# Tuning a minibinder against a Streptomyces ferredoxin

The surface this binder covers on a Streptomyces ferredoxin combines loops bearing hydrophobic side chains with an acidic stretch of helix. The binder, 63 residues long, lays two helices across it.

Target sequence: MSGRPDADRDTSAAAPESGAGTQTWRVRVDATACMGTGICAGVAPGRFRVRDGVSHPTDEFVPPTQQVVDAAESCPLEAISVTHRDTGARIAPEE

Starting binder: SSSDKYRFMRRQIKKKFGEDMERFLRLRAANGGREVPEVLALQEEVAAKIAAEVDRIMKAIAA

Co-folded model of the target and the binder:
């Protein structure tokens, strides 16, 4: 039974190494799912702002930031997505 | 992980307020996504209920 079913192991090339350990995440909010609860702004202060009933990330691209993951995991509408900028791989929410 | 409490809280909110959230989403869709007064009023009501319950849950977890 293989433990790695995906193909994200494309690193045989010169791995992404200059900024080794440096990653950039993309933060998006689905306006058709969001209802403006404000949970995200409370969980990740300064990372989200609710305007006109919809949450907006302050910065679309951020360094790896636990509060941003927590905000995405906390949203009951699952309106926030956090992905790796380079690969699009999902970081949050996990469910 | 550090996110486990947030996933737990999310599940509790969906369980308790799922009907209210669906009611809001249906009302907004029925109005073409426009923020007419009745949509805004329901949004404010449901969001306030959810925010209060989130506060209660998070305080209970921290206790």
């Amino acid at each position: 039974m293989s433990g790695r079913p995906d193909a994200d192991r494309d690193t045989s090339a010169a791995a992404p190494e200059s900024g080794a350990g440096t990653q950039t995440w993309r933060v998006r909010v689905d306006a058709t799912a969001c209802m403006g609860t404000g949970i995200c702004a409370g969980v990740a202060p300064g990372r989200f702002r609710v305007r006109d009933g919809v949450s907006h990330p302050t910065d679309e691209f951020v360094p790896p930031t636990q509060q941003v993951v927590d905000a995405a995991e906390s949203c009951p509408l699952e309106a926030i997505s956090v992905t790796h900028r380079d690969t699009g791989a999902r970081i949050a929410p996990e469910e | 992980s550090s996110s486990d409490k947030y996933r737990f809280m999310r599940r509790q909110i969906k369980k308790k307020f799922g009907e209210d959230m669906e009611r809001f989403l249906r009302l907004r869709a029925a109005n073409g996504g426009r923020e007419v007064p009745e949509v805004l009023a329901l949004q404010e009501e449901v969001a306030a209920k959810i925010a209060a319950e989130v506060d209660r849950i998070m305080k209970a977890i921290a206790a």

The binder's first helix runs past target Asp70, Glu73 and Pro76, while its second covers target Met35, Thr37 and Ile39. Every structure here, and every verdict on whether a change helps, hurts or leaves binding alone, is computed rather than measured. Each variant is built from and compared with the best so far, called the working design. Changed residues always belong to the binder.

## Ile13→Met and Ile50→Ser

Ile13, in the first helix, rests on target Pro76, and Ile50, in the second, on target Thr37. What happens with methionine and serine in their places?

Result: Predicted binding is much weaker, and the starting binder stays. Met13 still meets Pro76, but Ser50 hardly reaches Thr37, and binder Gln43 slips off target Met35. Lost hydrophobic cover is a plausible cause, though neither change is tested alone.

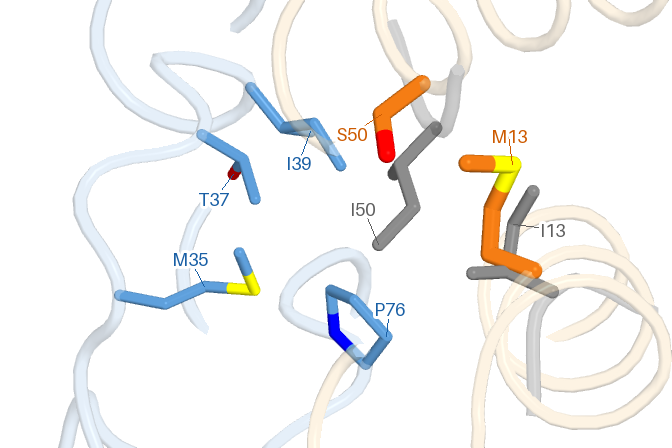
Ile13→Met and Ile50→Ser, with old side chains in gray, new ones in orange, and target Met35, Thr37, Ile39 and Pro76 in blue. Each close-up shows one of several predicted models, with close polar atoms joined by dashes; some don't hold up in repeat predictions, and the text doesn't count them.

## Glu35→Leu and Ala51→Leu

Glu35, in the binder's connecting loop, grazes target Asp52, and Ala51, in the second helix, grazes target Thr37. How do two leucines compare?

Result: This variant ranks higher and becomes the working design. Leu51 settles against target Thr37 and Ile39, while Leu35 only skims target Asp52 and Gly53. The added packing may help, as may removing a negative charge near an aspartate.

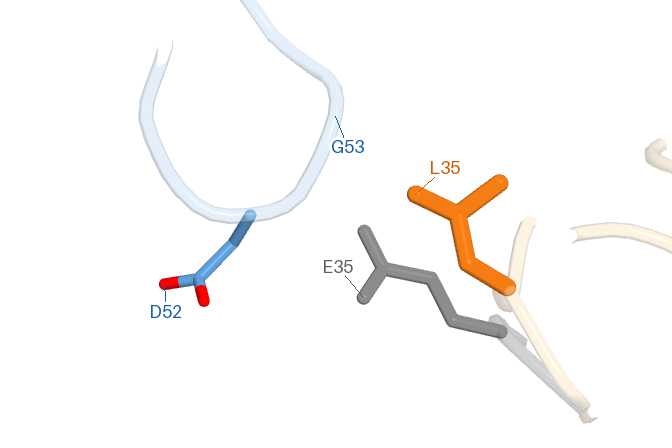
Glu35→Leu beside target Asp52 and Gly53.

## Met9→Trp and Leu25→Phe

In the first helix, Met9 lies against target Ser74, and Leu25 brushes target Thr32, Ala33 and Leu77. What do aromatic rings do here?

Result: The calculation disfavors the pair, so it is dropped. Phe25 contacts target Ala33, Met35 and Leu77, but Trp9 finds no lasting partner. Binder Met21 leaves target Pro76, and binder Arg28 loses its hydrogen bond to target Cys34, suggesting that the added bulk disturbs neighbors.

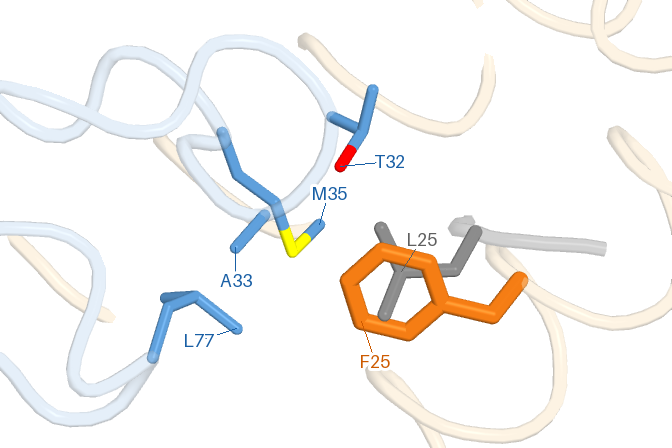
Leu25→Phe among target Thr32, Ala33, Met35 and Leu77.

## Ile50→Phe

In the working design, Ile50 makes only glancing contact with target Met35, Thr37 and Ile39. How does a larger side chain fare?

Result: It is expected to be a weaker binder, so Ile50 stays. Phe50 presses on target Met35, Thr37 and Pro76, and these contacts do not explain the decline. A rigid ring may fit less comfortably than an aliphatic chain.

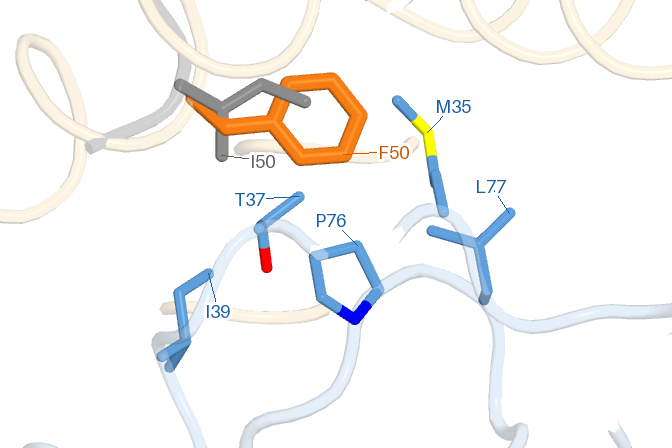
Ile50→Phe with target Met35, Thr37, Ile39 and Pro76.

## Met21→Trp

Met21, in the first helix, sits on target Pro76 and Leu77. What if it becomes tryptophan?

Result: The variant ranks far lower and is set aside. Trp21 keeps Leu77 and reaches target Met35, but gives up Pro76. Flexible methionine probably follows this uneven loop surface better than a broad, flat ring can.

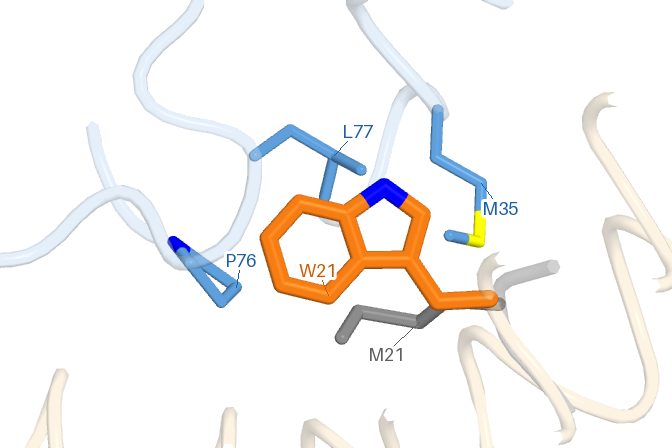
Met21→Trp near target Met35, Pro76 and Leu77.

## Arg7→Phe and Arg10→Met

Both first-helix arginines form salt bridges with target Glu73. Arg7 also pairs with target Glu94, while Arg10 hydrogen-bonds to the Glu73 backbone and touches target Cys75 and Pro76. What follows from removing both charges?

Result: Predicted binding is about the same, and the arginines stay. Phe7 only brushes target Glu73 and Glu95, Met10 lies on target Ser74 and Pro76, and binder Tyr6 loses contact with Glu73. Salt bridges compete with water, so these may contribute little overall.

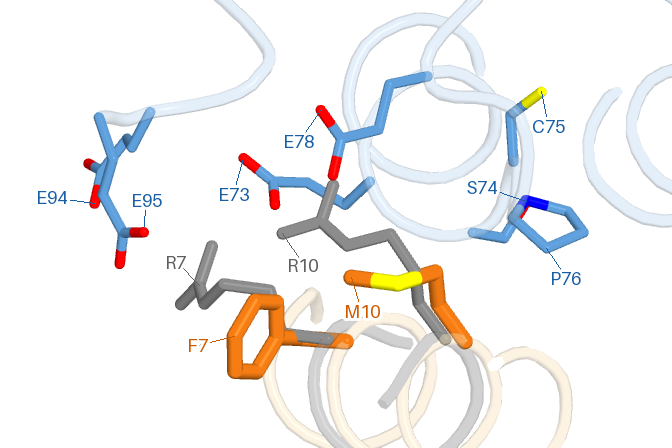
Arg7→Phe and Arg10→Met with target Glu73, Ser74, Pro76, Glu94 and Glu95.

## Met9→Arg and Val54→Asn

Met9 contacts target Ser74, and Val54, in the second helix, leans on target Ile39. How do polar replacements perform?

Result: They are inferior by the score and are not kept. Arg9 just skims target Val43 and Ser74, and binder Arg28 loses its bond to target Cys34. Asn54 still meets Ile39, though an amide may be a poor partner for that hydrocarbon side chain. Either change could be responsible.

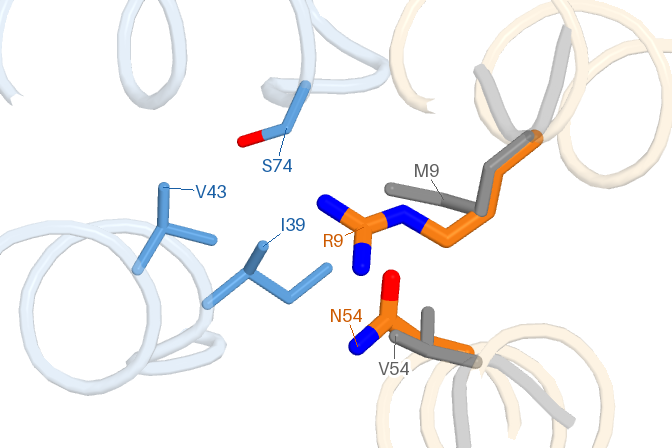
Met9→Arg and Val54→Asn with target Ile39, Val43 and Ser74.

## Val54→Ala and Ile61→Leu

Val54 touches target Ile39, whereas Ile61, near the end of the second helix, has no consistent target contact. What comes of trimming one and reshaping the other?

Result: Predicted binding is stronger, and both changes join the working design. Ala54 still touches Ile39, and Leu61 remains off the interface, so the contacts offer no clear explanation. Both new residues generally suit helices better than their predecessors, which could contribute.

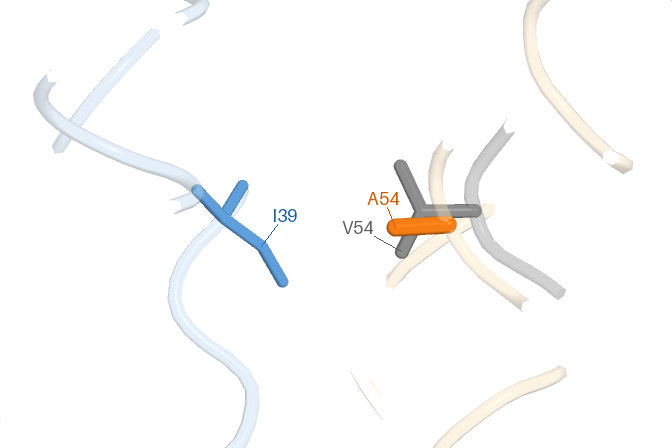
Val54→Ala next to target Ile39.

## Met9→Gln and Met21→Trp

Met9 rests on target Ser74, and Met21 now spans target Met35, Pro76 and Leu77. What happens when both are replaced?

Result: This variant ranks lower, so both methionines remain. Gln9 hydrogen-bonds to the Ser74 backbone, and Trp21 trades Pro76 for target Ala33. Binder Arg10 gains a salt bridge to target Glu78, but binder Arg28 loses bonds to target Ala31 and Cys34. Given its showing alone, tryptophan is the likelier cause.

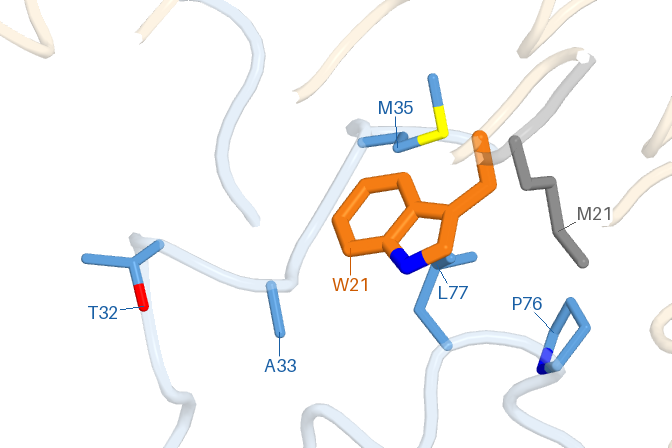
Met21→Trp among target Ala33, Met35, Pro76 and Leu77.

## Phe24→Ala

Phe24, in the first helix, lies against target Met35. What does removing its ring do?

Result: The calculation favors alanine, which enters the working design. Ala24 scarcely reaches Met35, so direct contact does not explain the gain. The ring may have crowded that methionine, which binder Met21, Leu25, Gln43 and Val46 now surround.

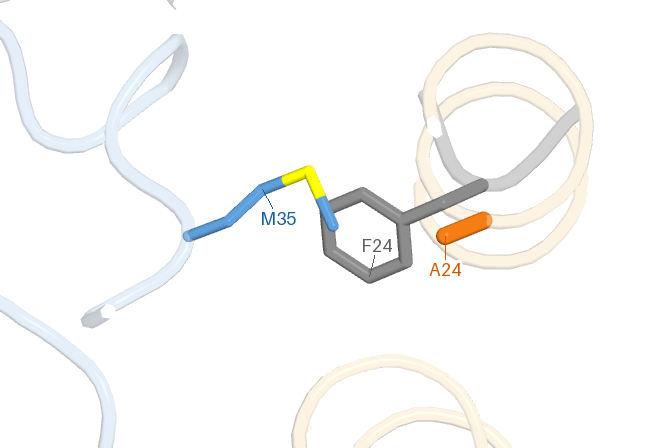
Phe24→Ala beside target Met35.

## Ser3→Met and Arg28→Val

At opposite ends of the first helix, Ser3 hydrogen-bonds to target Gln66 and Asp70, and Arg28 to the backbone of target Thr32 and Cys34. How do nonpolar side chains compare?

Result: Predicted binding is weaker, and neither change is kept. Met3 rests on target Glu73, Val28 has no stable contact, and binder Ser2 loses its bond to Gln66. New salt bridges to target Glu95 apparently cannot make up for the lost hydrogen bonds.

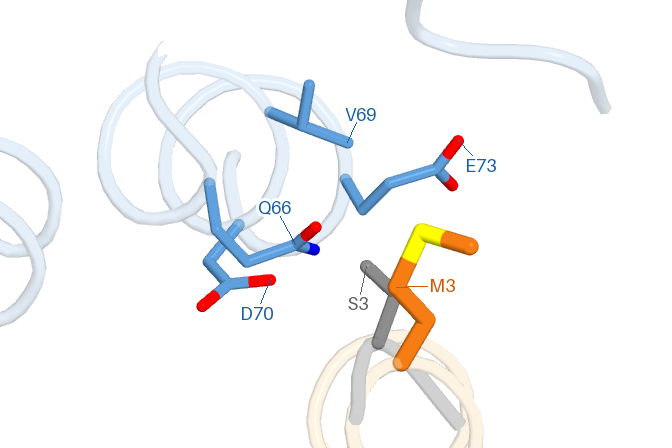
Ser3→Met with target Gln66, Val69, Asp70 and Glu73.

## Gln43→Leu and Ala47→Lys

In the second helix, Gln43 touches target Met35 and hydrogen-bonds to its backbone and that of target Gly53. Ala47 sits on target Thr37. What do leucine and lysine bring?

Result: The ranking hardly moves, and the working design stands. Leu43 touches Met35 without the hydrogen bonds, while Lys47 lies across Met35 and Thr37. Added packing may offset the lost polar contacts.

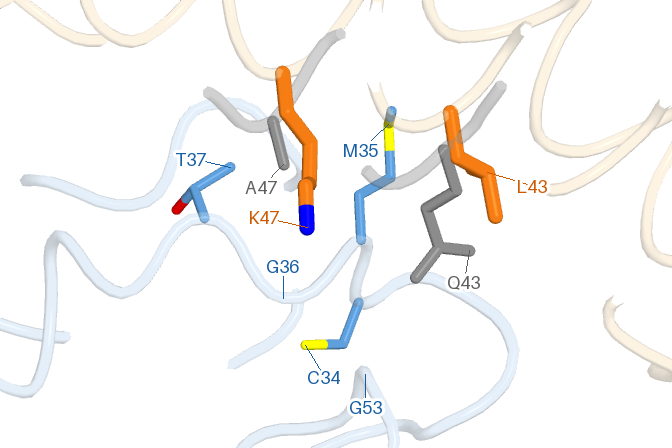
Gln43→Leu and Ala47→Lys near target Met35, Thr37 and Gly53.

## Tyr6→Lys and Arg10→Met

Tyr6, in the first helix, covers target Val43, Asp70, Glu73 and Ser74, while Arg10 engages target Glu73, Cys75 and Pro76. What if the positive charge moves to position 6?

Result: The score is essentially level, so the pair is not adopted. Lys6 meets the same residues as tyrosine, Met10 touches target Ser74, and binder Ser2 gains a hydrogen bond to Asp70. A long, positive side chain plausibly suits this acidic patch.

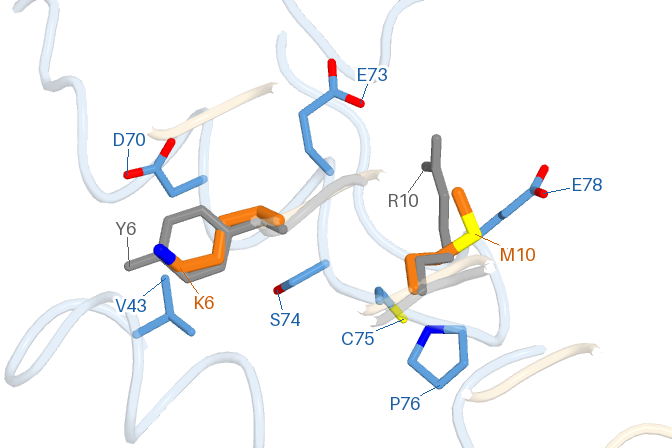
Tyr6→Lys and Arg10→Met with target Val43, Asp70, Glu73, Ser74 and Pro76.

## Ala47→Ser and Ile50→Leu

Ala47 and Ile50 both rest on target Thr37. Do an added hydroxyl and a shifted branch matter?

Result: Expected binding is similar, and the working design is unchanged. Both new residues keep Thr37, and Ser47 adds a hydrogen bond to the backbone of target Met35. Leucine seems an adequate match for isoleucine, while the new bond may merely replace one to water.

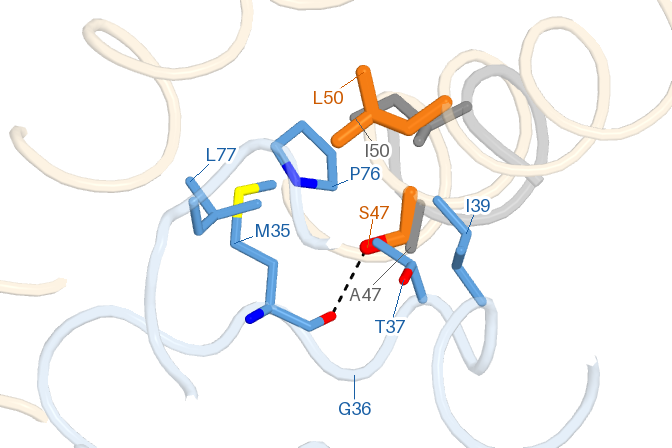
Ala47→Ser and Ile50→Leu beside target Met35, Gly36 and Thr37.

## Met9→Gln

Met9 still lies against target Ser74. What does glutamine do by itself?

Result: The calculation has no real preference, and Met9 stays. Gln9 only grazes target Ile39 and Ser74, so close packing here appears dispensable. This supports tryptophan as the liability when Met9→Gln and Met21→Trp come together.

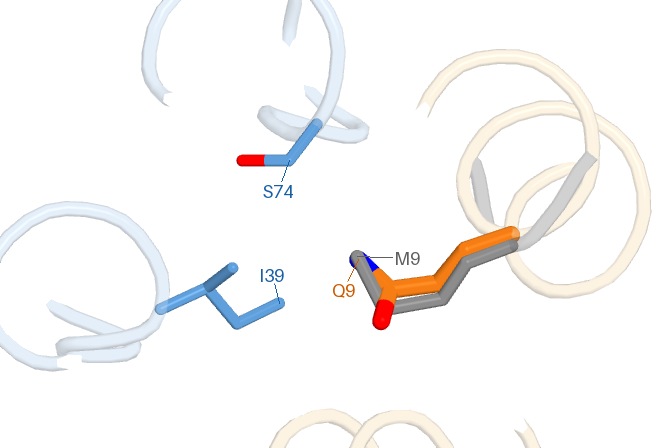
Met9→Gln near target Ile39 and Ser74.

## Arg10→Ile and Arg28→Ile

Arg10 pairs with target Glu73 and touches target Cys75 and Pro76, while Arg28 bonds to the backbone of target Thr32 and Cys34. How do two isoleucines fare?

Result: This variant is expected to be a weaker binder and is dropped. Ile10 contacts target Ser74, Cys75 and Pro76, but Ile28 makes no lasting contact, and binder Ser2 and Ser3 lose their hydrogen bonds. Since other variants tolerate losing Arg10, suspicion falls on the loss of Arg28, although isoleucine at position 10 could also hurt.

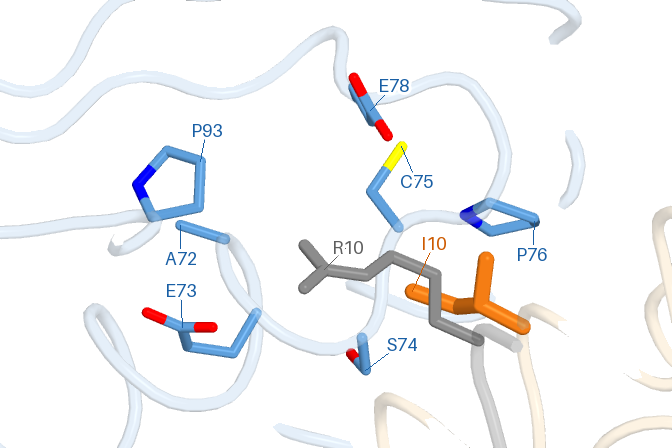
Arg10→Ile with target Glu73, Ser74, Cys75 and Pro76.

## What this target wants from a binder

The best design carries Phe24→Ala, Glu35→Leu, Ala51→Leu, Val54→Ala and Ile61→Leu, and its predicted binding is much stronger than the starting binder's.

Final binder: SSSDKYRFMRRQIKKKFGEDMERALRLRAANGGRLVPEVLALQEEVAAKILAEADRIMKALAA

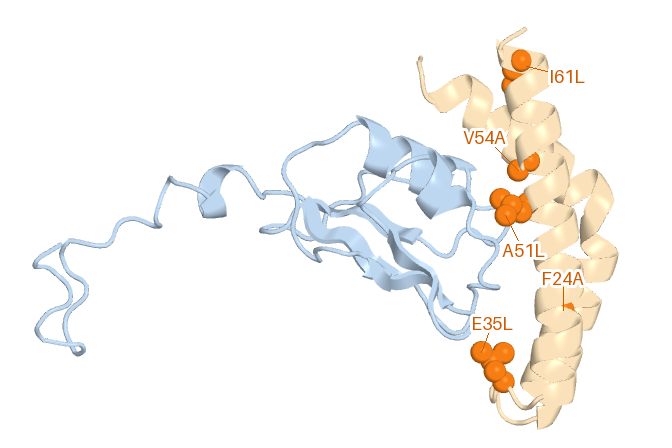
The final complex, with the target in pale blue, the binder in pale orange and side chains that differ from the start as orange spheres.

The predictions favor small to medium nonpolar side chains over the target's hydrophobic patch. Binder Ala47 and Ile50 cover target Thr37, binder Leu51 and Ala54 cover target Ile39, and binder Ile13 meets target Pro76. Around target Met35, they favor flexible methionine at binder position 21 and small alanine at 24.

They also favor hydrogen-bonding residues at both ends of the first helix, binder Ser3 and Arg28, though neither is changed alone. The binder's charges facing target Glu73 look more negotiable, since paired replacements at positions 6, 7 and 10 can leave the ranking level.

The clearest thing to avoid is aromatic bulk at binder positions 21, 24 and 50, where each ring ranks below a smaller side chain. Polar residues at 50 and 54 also appear only in disfavored pairs, so the predictions lean toward keeping both positions nonpolar.